Student: Which surface of the target does this antibody cover?

Tutor: The target is a sulfurtransferase from Actinomycetota. The Fv covers a helix near its N-terminus, the flanking loops, and part of a second helix.

Student: Here is the target sequence: MVTPAEEQPETITVDAWLTGARASLDRVQPQDLAQEIADGAIVIDTRDSADREAEGALPGAVIVTRNVLEWRMSPSSPTRLEGITADSRVIIVCNDGFSSSIAAAGLHDLGLPRATDLVGGYRAWRAAGN

And the starting Fv: VH: EVQLVQSGAEVKKPGSSVKVSCKASGGNVSGSEISWVRQAPGQGLEWMGAIFLLNGKTNYAQKFQGRVTITADESTSTAYMELSSLRSEDTAVYYCARRRRHSPFFRYWGQGTLVTVSS VL: NFMLTQPHSVSESPGKTVTISCTRSSGSTEPLVVQWYQQRPGSAPTTVIYENSKRPSGVPDRFSGSIDSSSNSASLTISGLKTEDEADYYCQSVNTDTRNFIFGGGTKLTVL

Structure prediction before any mutation:
Amino acid sequence: MVTPAEEQPETITVDAWLTGARASLDRVQPQDLAQEIADGAIVIDTRDSADREAEGALPGAVIVTRNVLEWRMSPSSPTRLEGITADSRVIIVCNDGFSSSIAAAGLHDLGLPRATDLVGGYRAWRAAGN
Amino acid sequence: EVQLVQSGAEVKKPGSSVKVSCKASGGNVSGSEISWVRQAPGQGLEWMGAIFLLNGKTNYAQKFQGRVTITADESTSTAYMELSSLRSEDTAVYYCARRRRHSPFFRYWGQGTLVTVSS
Amino acid sequence: NFMLTQPHSVSESPGKTVTISCTRSSGSTEPLVVQWYQQRPGSAPTTVIYENSKRPSGVPDRFSGSIDSSSNSASLTISGLKTEDEADYYCQSVNTDTRNFIFGGGTKLTVL
Repeated sequence: MVTPAEEQPETITVDAWLTGARASLDRVQPQDLAQEIADGAIVIDTRDSADREAEGALPGAVIVTRNVLEWRMSPSSPTRLEGITADSRVIIVCNDGFSSSIAAAGLHDLGLPRATDLVGGYRAWRAAGN
Repeated sequence: EVQLVQSGAEVKKPGSSVKVSCKASGGNVSGSEISWVRQAPGQGLEWMGAIFLLNGKTNYAQKFQGRVTITADESTSTAYMELSSLRSEDTAVYYCARRRRHSPFFRYWGQGTLVTVSS
Repeated sequence: NFMLTQPHSVSESPGKTVTISCTRSSGSTEPLVVQWYQQRPGSAPTTVIYENSKRPSGVPDRFSGSIDSSSNSASLTISGLKTEDEADYYCQSVNTDTRNFIFGGGTKLTVL
């Protein structure tokens, strides 16, 4: 058959998926988080309550756990957070900066083209003296 | 099937600009990123920048920041790369290449466009 | 951006095996994810290996890829060399801090 060049599905490894997602993100370094907030960024802490209790809060962050993130952030969702618009600068934070990259890249598809994440997550932010 | 077809070869004078097109066909192209990669004669591949077709966001290599502009026309599924202030060292074959948003590799390449910059 | 270093050229006889190396210059903590492209004279590059070790449909199984995280390197191995394998080979990875796609300098494979 003339091989249908686009009909073969390609699976992706987690490492390649992460790398591809991050190629789409202007990720925020821990030392730049304060300036991003001063410029109007909305920080989303996706850690569950056990992690926040054990390791500490991220001051000023809006808490939206990973399992509901897309529904809380999507402008078309009936459970969306108030005040999120297509122009919003949203910074997703997890423990170590891995799942947040996947999540942030996915939010581009849901109408948040300025979404990104924090390099190294909460733990890197904390380690930088915060 | 996905094809990337580029515009034809060009001869330009130093100081001018060139605009190369890359028309994508086949499949759903809106979830793609189109990159531009050049190759000077006898040299290797050099990434210049990219555009995400879904939202029009661009990213440029530092070397080309200020001289390269990458745009897209969704209605024709065509990406464009414009390089200004041309110099003789810009003589190269210019390729467009496509990746899916979640993939770190260029699955599809255009045929290349030779741009020659000479007096 | 980091650099990807490849040997400038390699040569080997038909039927033999060749390995082309690709070493990433920095001590990045990010996973090493490497693609390999083949380019014949006058032609656009084509993918022979993606995601370190996967082959696209139509690429012969005598092409294989691997990585060694401890040495921060990747390898393209071509067994059962054929004269049609004579080409330039480029490795490629991504710097996610700059969102740049980084190519190695290229390796010219000669099949003698």

How should I read the comparisons?

Tutor: Every binding outcome rests on scoring a predicted interface, so structures and outcomes alike are computed, not measured. H: and L: mark the heavy and light chains, each numbered sequentially, and target residues have no prefix. Each trial is compared with the parent sequence, the best design so far.

Student: What does L:T96I do in CDR-L3?

Tutor: It is expected to reduce affinity. Threonine rests against T19 and R22, but the isoleucine variant cannot be placed reliably, so contacts offer no explanation. Threonine stays.

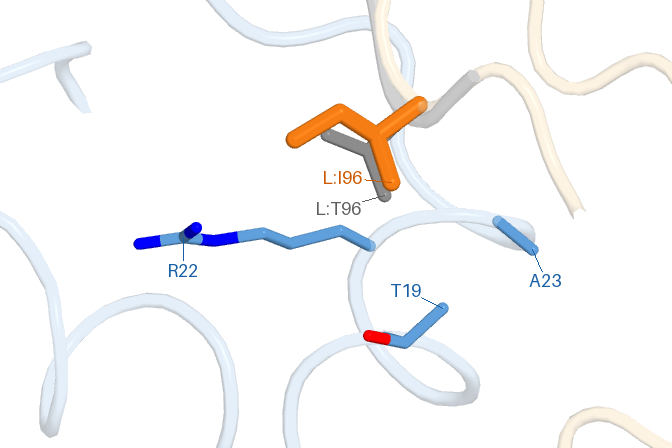
L:T96I near T19, R22 and A23, with the old side chain gray, the new one orange and target residues blue. Only one of the repeated predictions is pictured each time, with dashes for its possible hydrogen bonds; the description keeps to bonds found in a majority of the models.

Student: And L:S57Y in CDR-L2?

Tutor: Predicted affinity is about the same. Serine has no steady contact, and the larger tyrosine only grazes A5 and E10. The parent sequence stands.

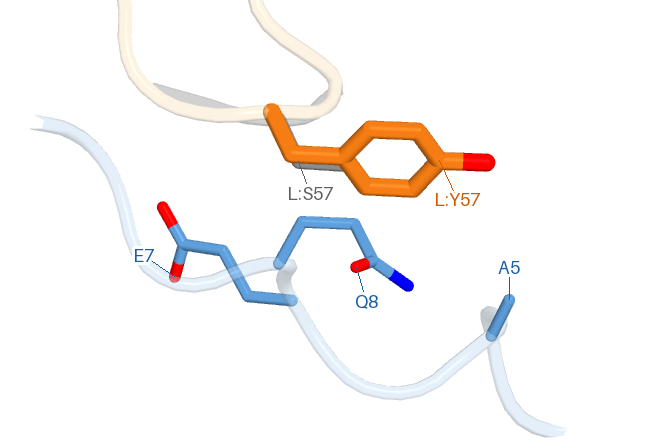
L:S57Y with target residues A5, E7 and Q8.

Student: What about H:F105R in CDR-H3?

Tutor: This variant is predicted to bind far more tightly. Phenylalanine has no consistent partner, whereas arginine forms a salt bridge with E10, and H:Y108 gains packing against E7. A positive charge plausibly suits this acidic loop. The variant becomes the parent sequence.

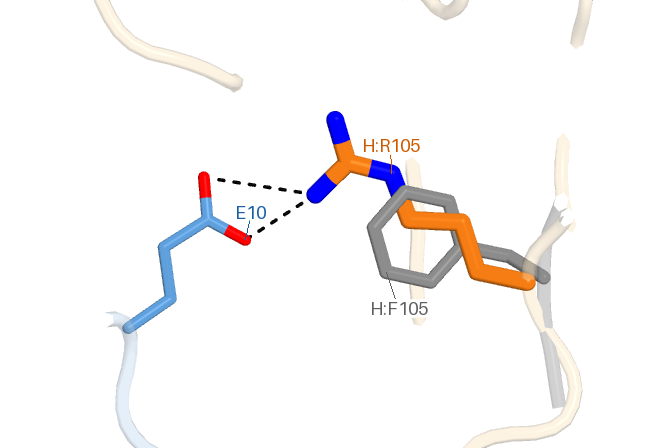
H:F105R with target residue E10.

Student: How do L:P31A and L:P56G fare together?

Tutor: They leave expected affinity essentially unchanged. In CDR-L1, alanine lies against D15 as proline does. In CDR-L2, glycine gives up only a faint touch on E10. Neither is kept.

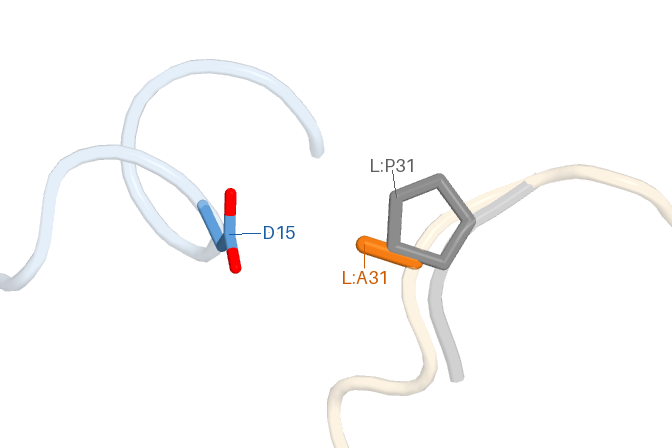
L:P31A with target residue D15.

Student: What happens with H:K57Y in CDR-H2?

Tutor: Binding is about as likely as before, by the model. Lysine skims S24, H108 and P113 in this parent sequence, while tyrosine settles against P113 without evident benefit. Lysine remains.

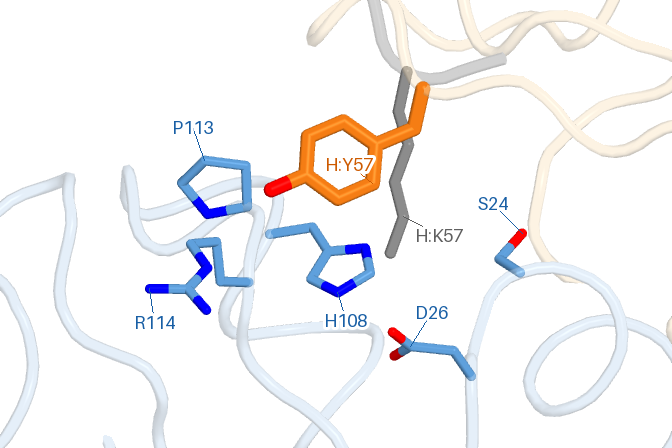
H:K57Y among S24, D26, H108, P113 and R114.

Student: And H:R105M?

Tutor: The methionine variant is predicted to bind more weakly. The E10 salt bridge disappears, methionine finds no lasting contact, and H:Y108 loses its packing on E7. A hydrophobic side chain seems poorly suited here, so arginine stays.

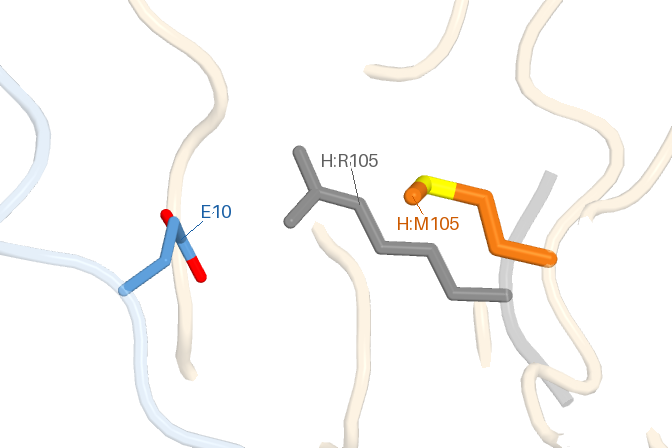
H:R105M with target residue E10.

Student: What comes of pairing H:N55H with H:H102F?

Tutor: The pair is expected to enhance affinity. In CDR-H2, histidine meets P113 just as asparagine does. In CDR-H3, the old histidine contacts only W17, while phenylalanine also reaches A21, I102, A105 and G106. Neighbouring H:R101 gains contact with A105 too. Filling this nonpolar patch between the helices is the likely reason, although the trial does not separate the substitutions. Both enter the parent sequence.

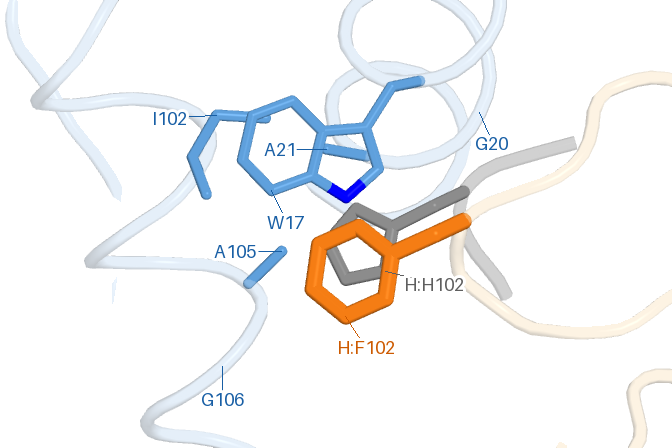
H:H102F among W17, G20, A21, I102, A105 and G106.

Student: How about H:R101D with L:S57K?

Tutor: That design is less likely to bind, by the model. Arginine lies along A105, H108 and D109, with a hydrogen bond to H108 and a salt bridge to D109. Aspartate merely brushes W17. Packing is also lost between H:F102 and I102, H:P104 and T19, and H:R107 and E7. The new lysine contacts E7, where serine only grazes E10. A negative charge near D109 is the probable problem, but neither substitution is isolated. Both are dropped.

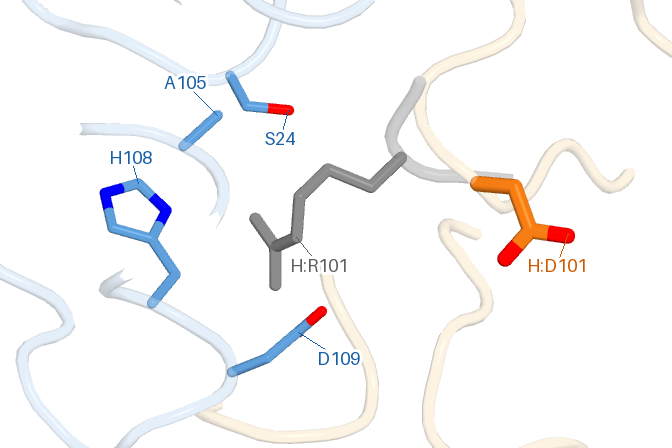
H:R101D with S24, A105, H108 and D109.

Student: What if H:F102H accompanies L:T96I?

Tutor: Together they are expected to reduce affinity sharply. Histidine retains only W17 from phenylalanine's broad patch, while isoleucine keeps threonine's contacts with T19 and R22. Elsewhere, H:K57 gains a salt bridge to D26 and H:R107 loses packing on E7. Uncovering the patch probably matters, but L:T96I is unfavorable alone in its earlier trial, so both may contribute. Neither is carried forward.

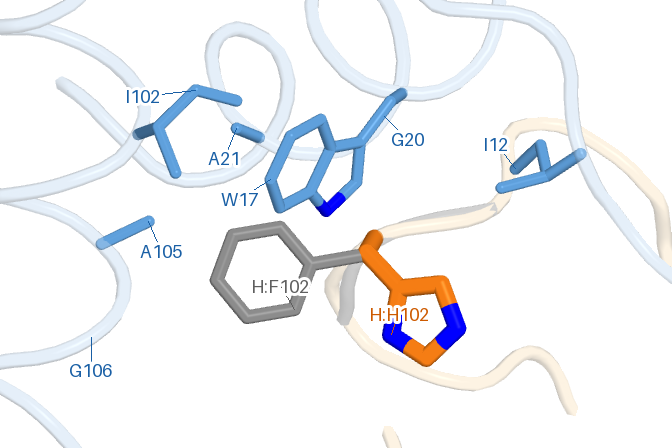
H:F102H with target residues including W17, A21, I102 and A105.

Student: What does L:E51D do in CDR-L2?

Tutor: With aspartate, the Fv is predicted to bind more tightly. Both acids contact A16 and hydrogen bond to T13, including its backbone, but the shorter one rests on T13 instead of I12. L:Y50 now packs against I12, and L:K54 against T11 and I12, though they lose their respective hydrogen bonds to E10 and the T11 backbone. The charge is the same, so removing one methylene may let these neighbours fit more snugly. This becomes the parent sequence.

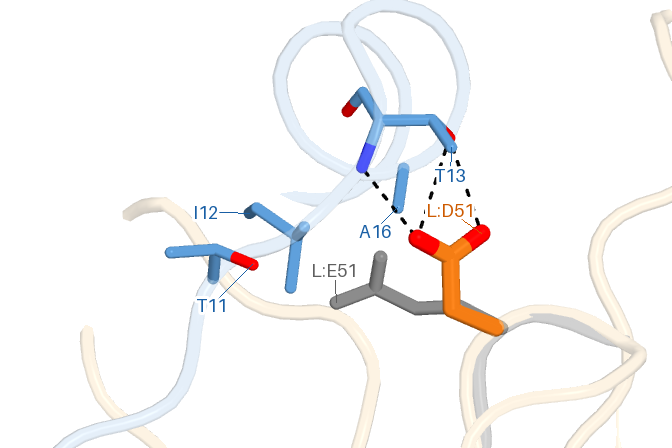
L:E51D with T11, I12, T13 and A16.

Student: And H:R107K together with L:Y50N?

Tutor: Modelled affinity hardly moves. The CDR-H3 arginine forms salt bridges with E7 and E10 and a hydrogen bond to the Q8 backbone, whereas lysine scarcely reaches E7. The framework tyrosine lies against E10 and I12, whereas asparagine just skims I12. The L:S57 backbone gains a hydrogen bond to E10, but the contacts do not really explain why so much loss is tolerated. The parent sequence is retained.

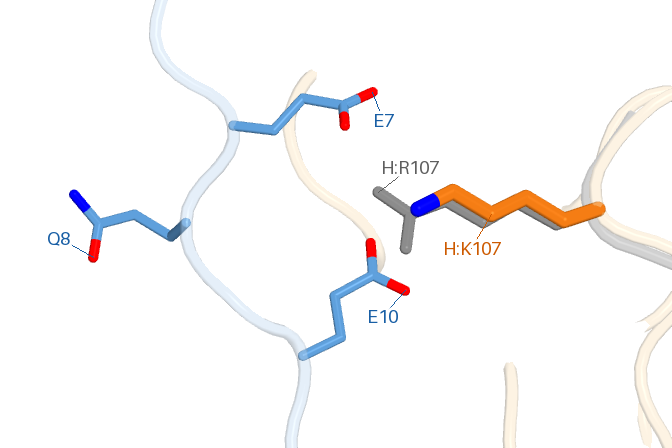
H:R107K with E7, Q8 and E10.

Student: How does H:R105S compare?

Tutor: It is predicted to bind about as tightly. Serine loses the E10 salt bridge and has no steady contact of its own. H:R107 loses its bond to the Q8 backbone, while H:P104 gains contact with G20. So the salt bridge cannot be the whole story at this position. Perhaps a small polar residue is acceptable where phenylalanine and methionine are not, or the current parent sequence depends less on that bridge. Arginine is kept.

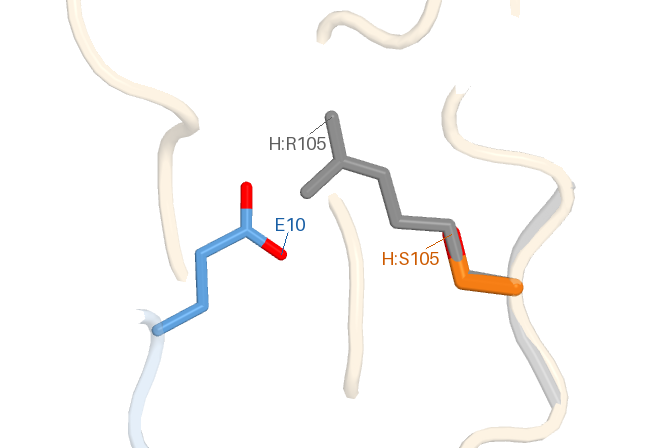
H:R105S with target residue E10.

Student: What about L:P31R?

Tutor: No real change in affinity is expected. Arginine preserves proline's packing on D15 and adds a salt bridge to it. The cost of taking both charges out of water may offset their attraction. Proline stays.

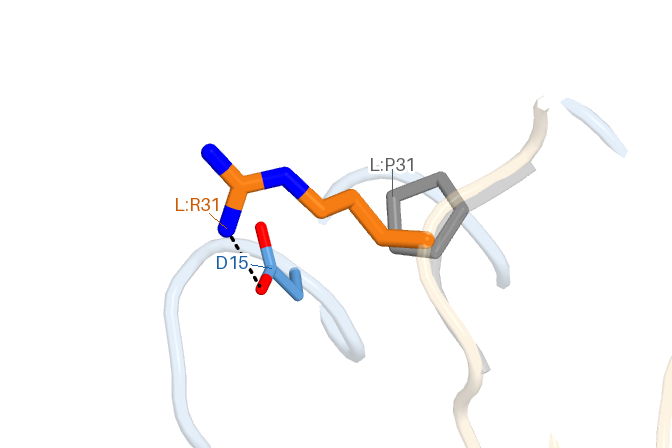
L:P31R with target residue D15.

Student: And L:Y50L?

Tutor: By the model, binding is neither more nor less likely. Leucine covers E10 and I12 as tyrosine does. H:S103 gains a hydrogen bond to E10, while H:R107 loses packing on E10 and H:Y108 its hydrogen bond to E7. The aromatic ring appears dispensable, but the parent sequence keeps it.

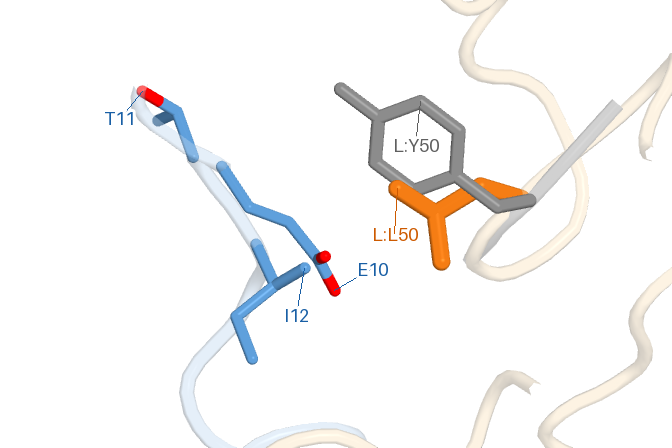
L:Y50L with E10, T11 and I12.

Student: What is the effect of L:D51W?

Tutor: Tryptophan is expected to reduce affinity. It lies against E10, I12 and A16 but lacks aspartate's hydrogen bonds to T13. Packing also disappears between H:R107 and E10, L:Y50 and I12, and L:K54 and T11, which suggests that its bulk displaces neighbours. Aspartate stays.

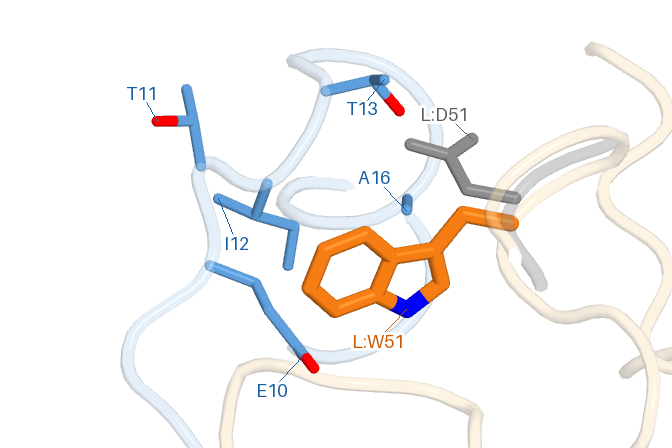
L:D51W among E10, T11, I12, T13 and A16.

Student: Which design ranks highest overall?

Tutor: The one carrying H:N55H, H:H102F, H:F105R and L:E51D. It is predicted to bind far more tightly than the start, and its interface is modelled with confidence. Its sequence is: VH: EVQLVQSGAEVKKPGSSVKVSCKASGGNVSGSEISWVRQAPGQGLEWMGAIFLLHGKTNYAQKFQGRVTITADESTSTAYMELSSLRSEDTAVYYCARRRRFSPRFRYWGQGTLVTVSS VL: NFMLTQPHSVSESPGKTVTISCTRSSGSTEPLVVQWYQQRPGSAPTTVIYDNSKRPSGVPDRFSGSIDSSSNSASLTISGLKTEDEADYYCQSVNTDTRNFIFGGGTKLTVL

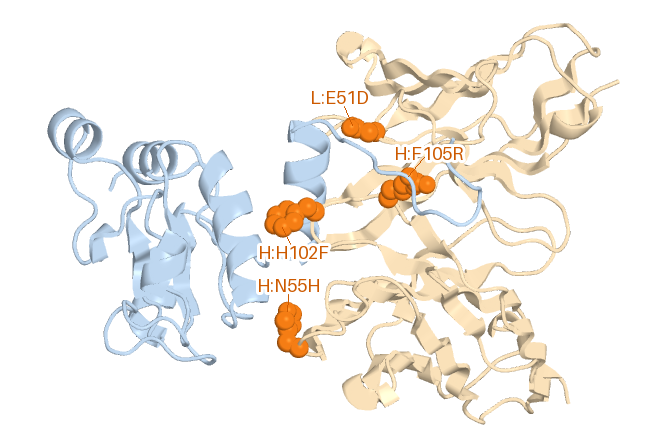
The whole final complex, with the target pale blue, the binder pale orange and side chains that differ from the start as orange spheres.

Student: So what does this target want from a binder?

Tutor: The predictions favor a CDR-H3 with phenylalanine at H:102 on the nonpolar patch around W17 and arginine at H:101 beside H108 and D109, though both preferences come from paired substitutions. At H:105, facing E10, they favor arginine over phenylalanine or methionine, with serine tolerated in a later parent sequence. At L:51, they favor a short acid that hydrogen bonds to T13, and at L:96, threonine against T19 and R22.

Positions L:31, L:50, L:56, H:57 and H:107 tolerate the substitutions tried, as L:57 tolerates tyrosine, and an extra salt bridge does not guarantee a gain. The predictions argue against tryptophan at L:51, isoleucine at L:96, hydrophobic residues at H:105 and, probably, an acid at H:101 or histidine at H:102.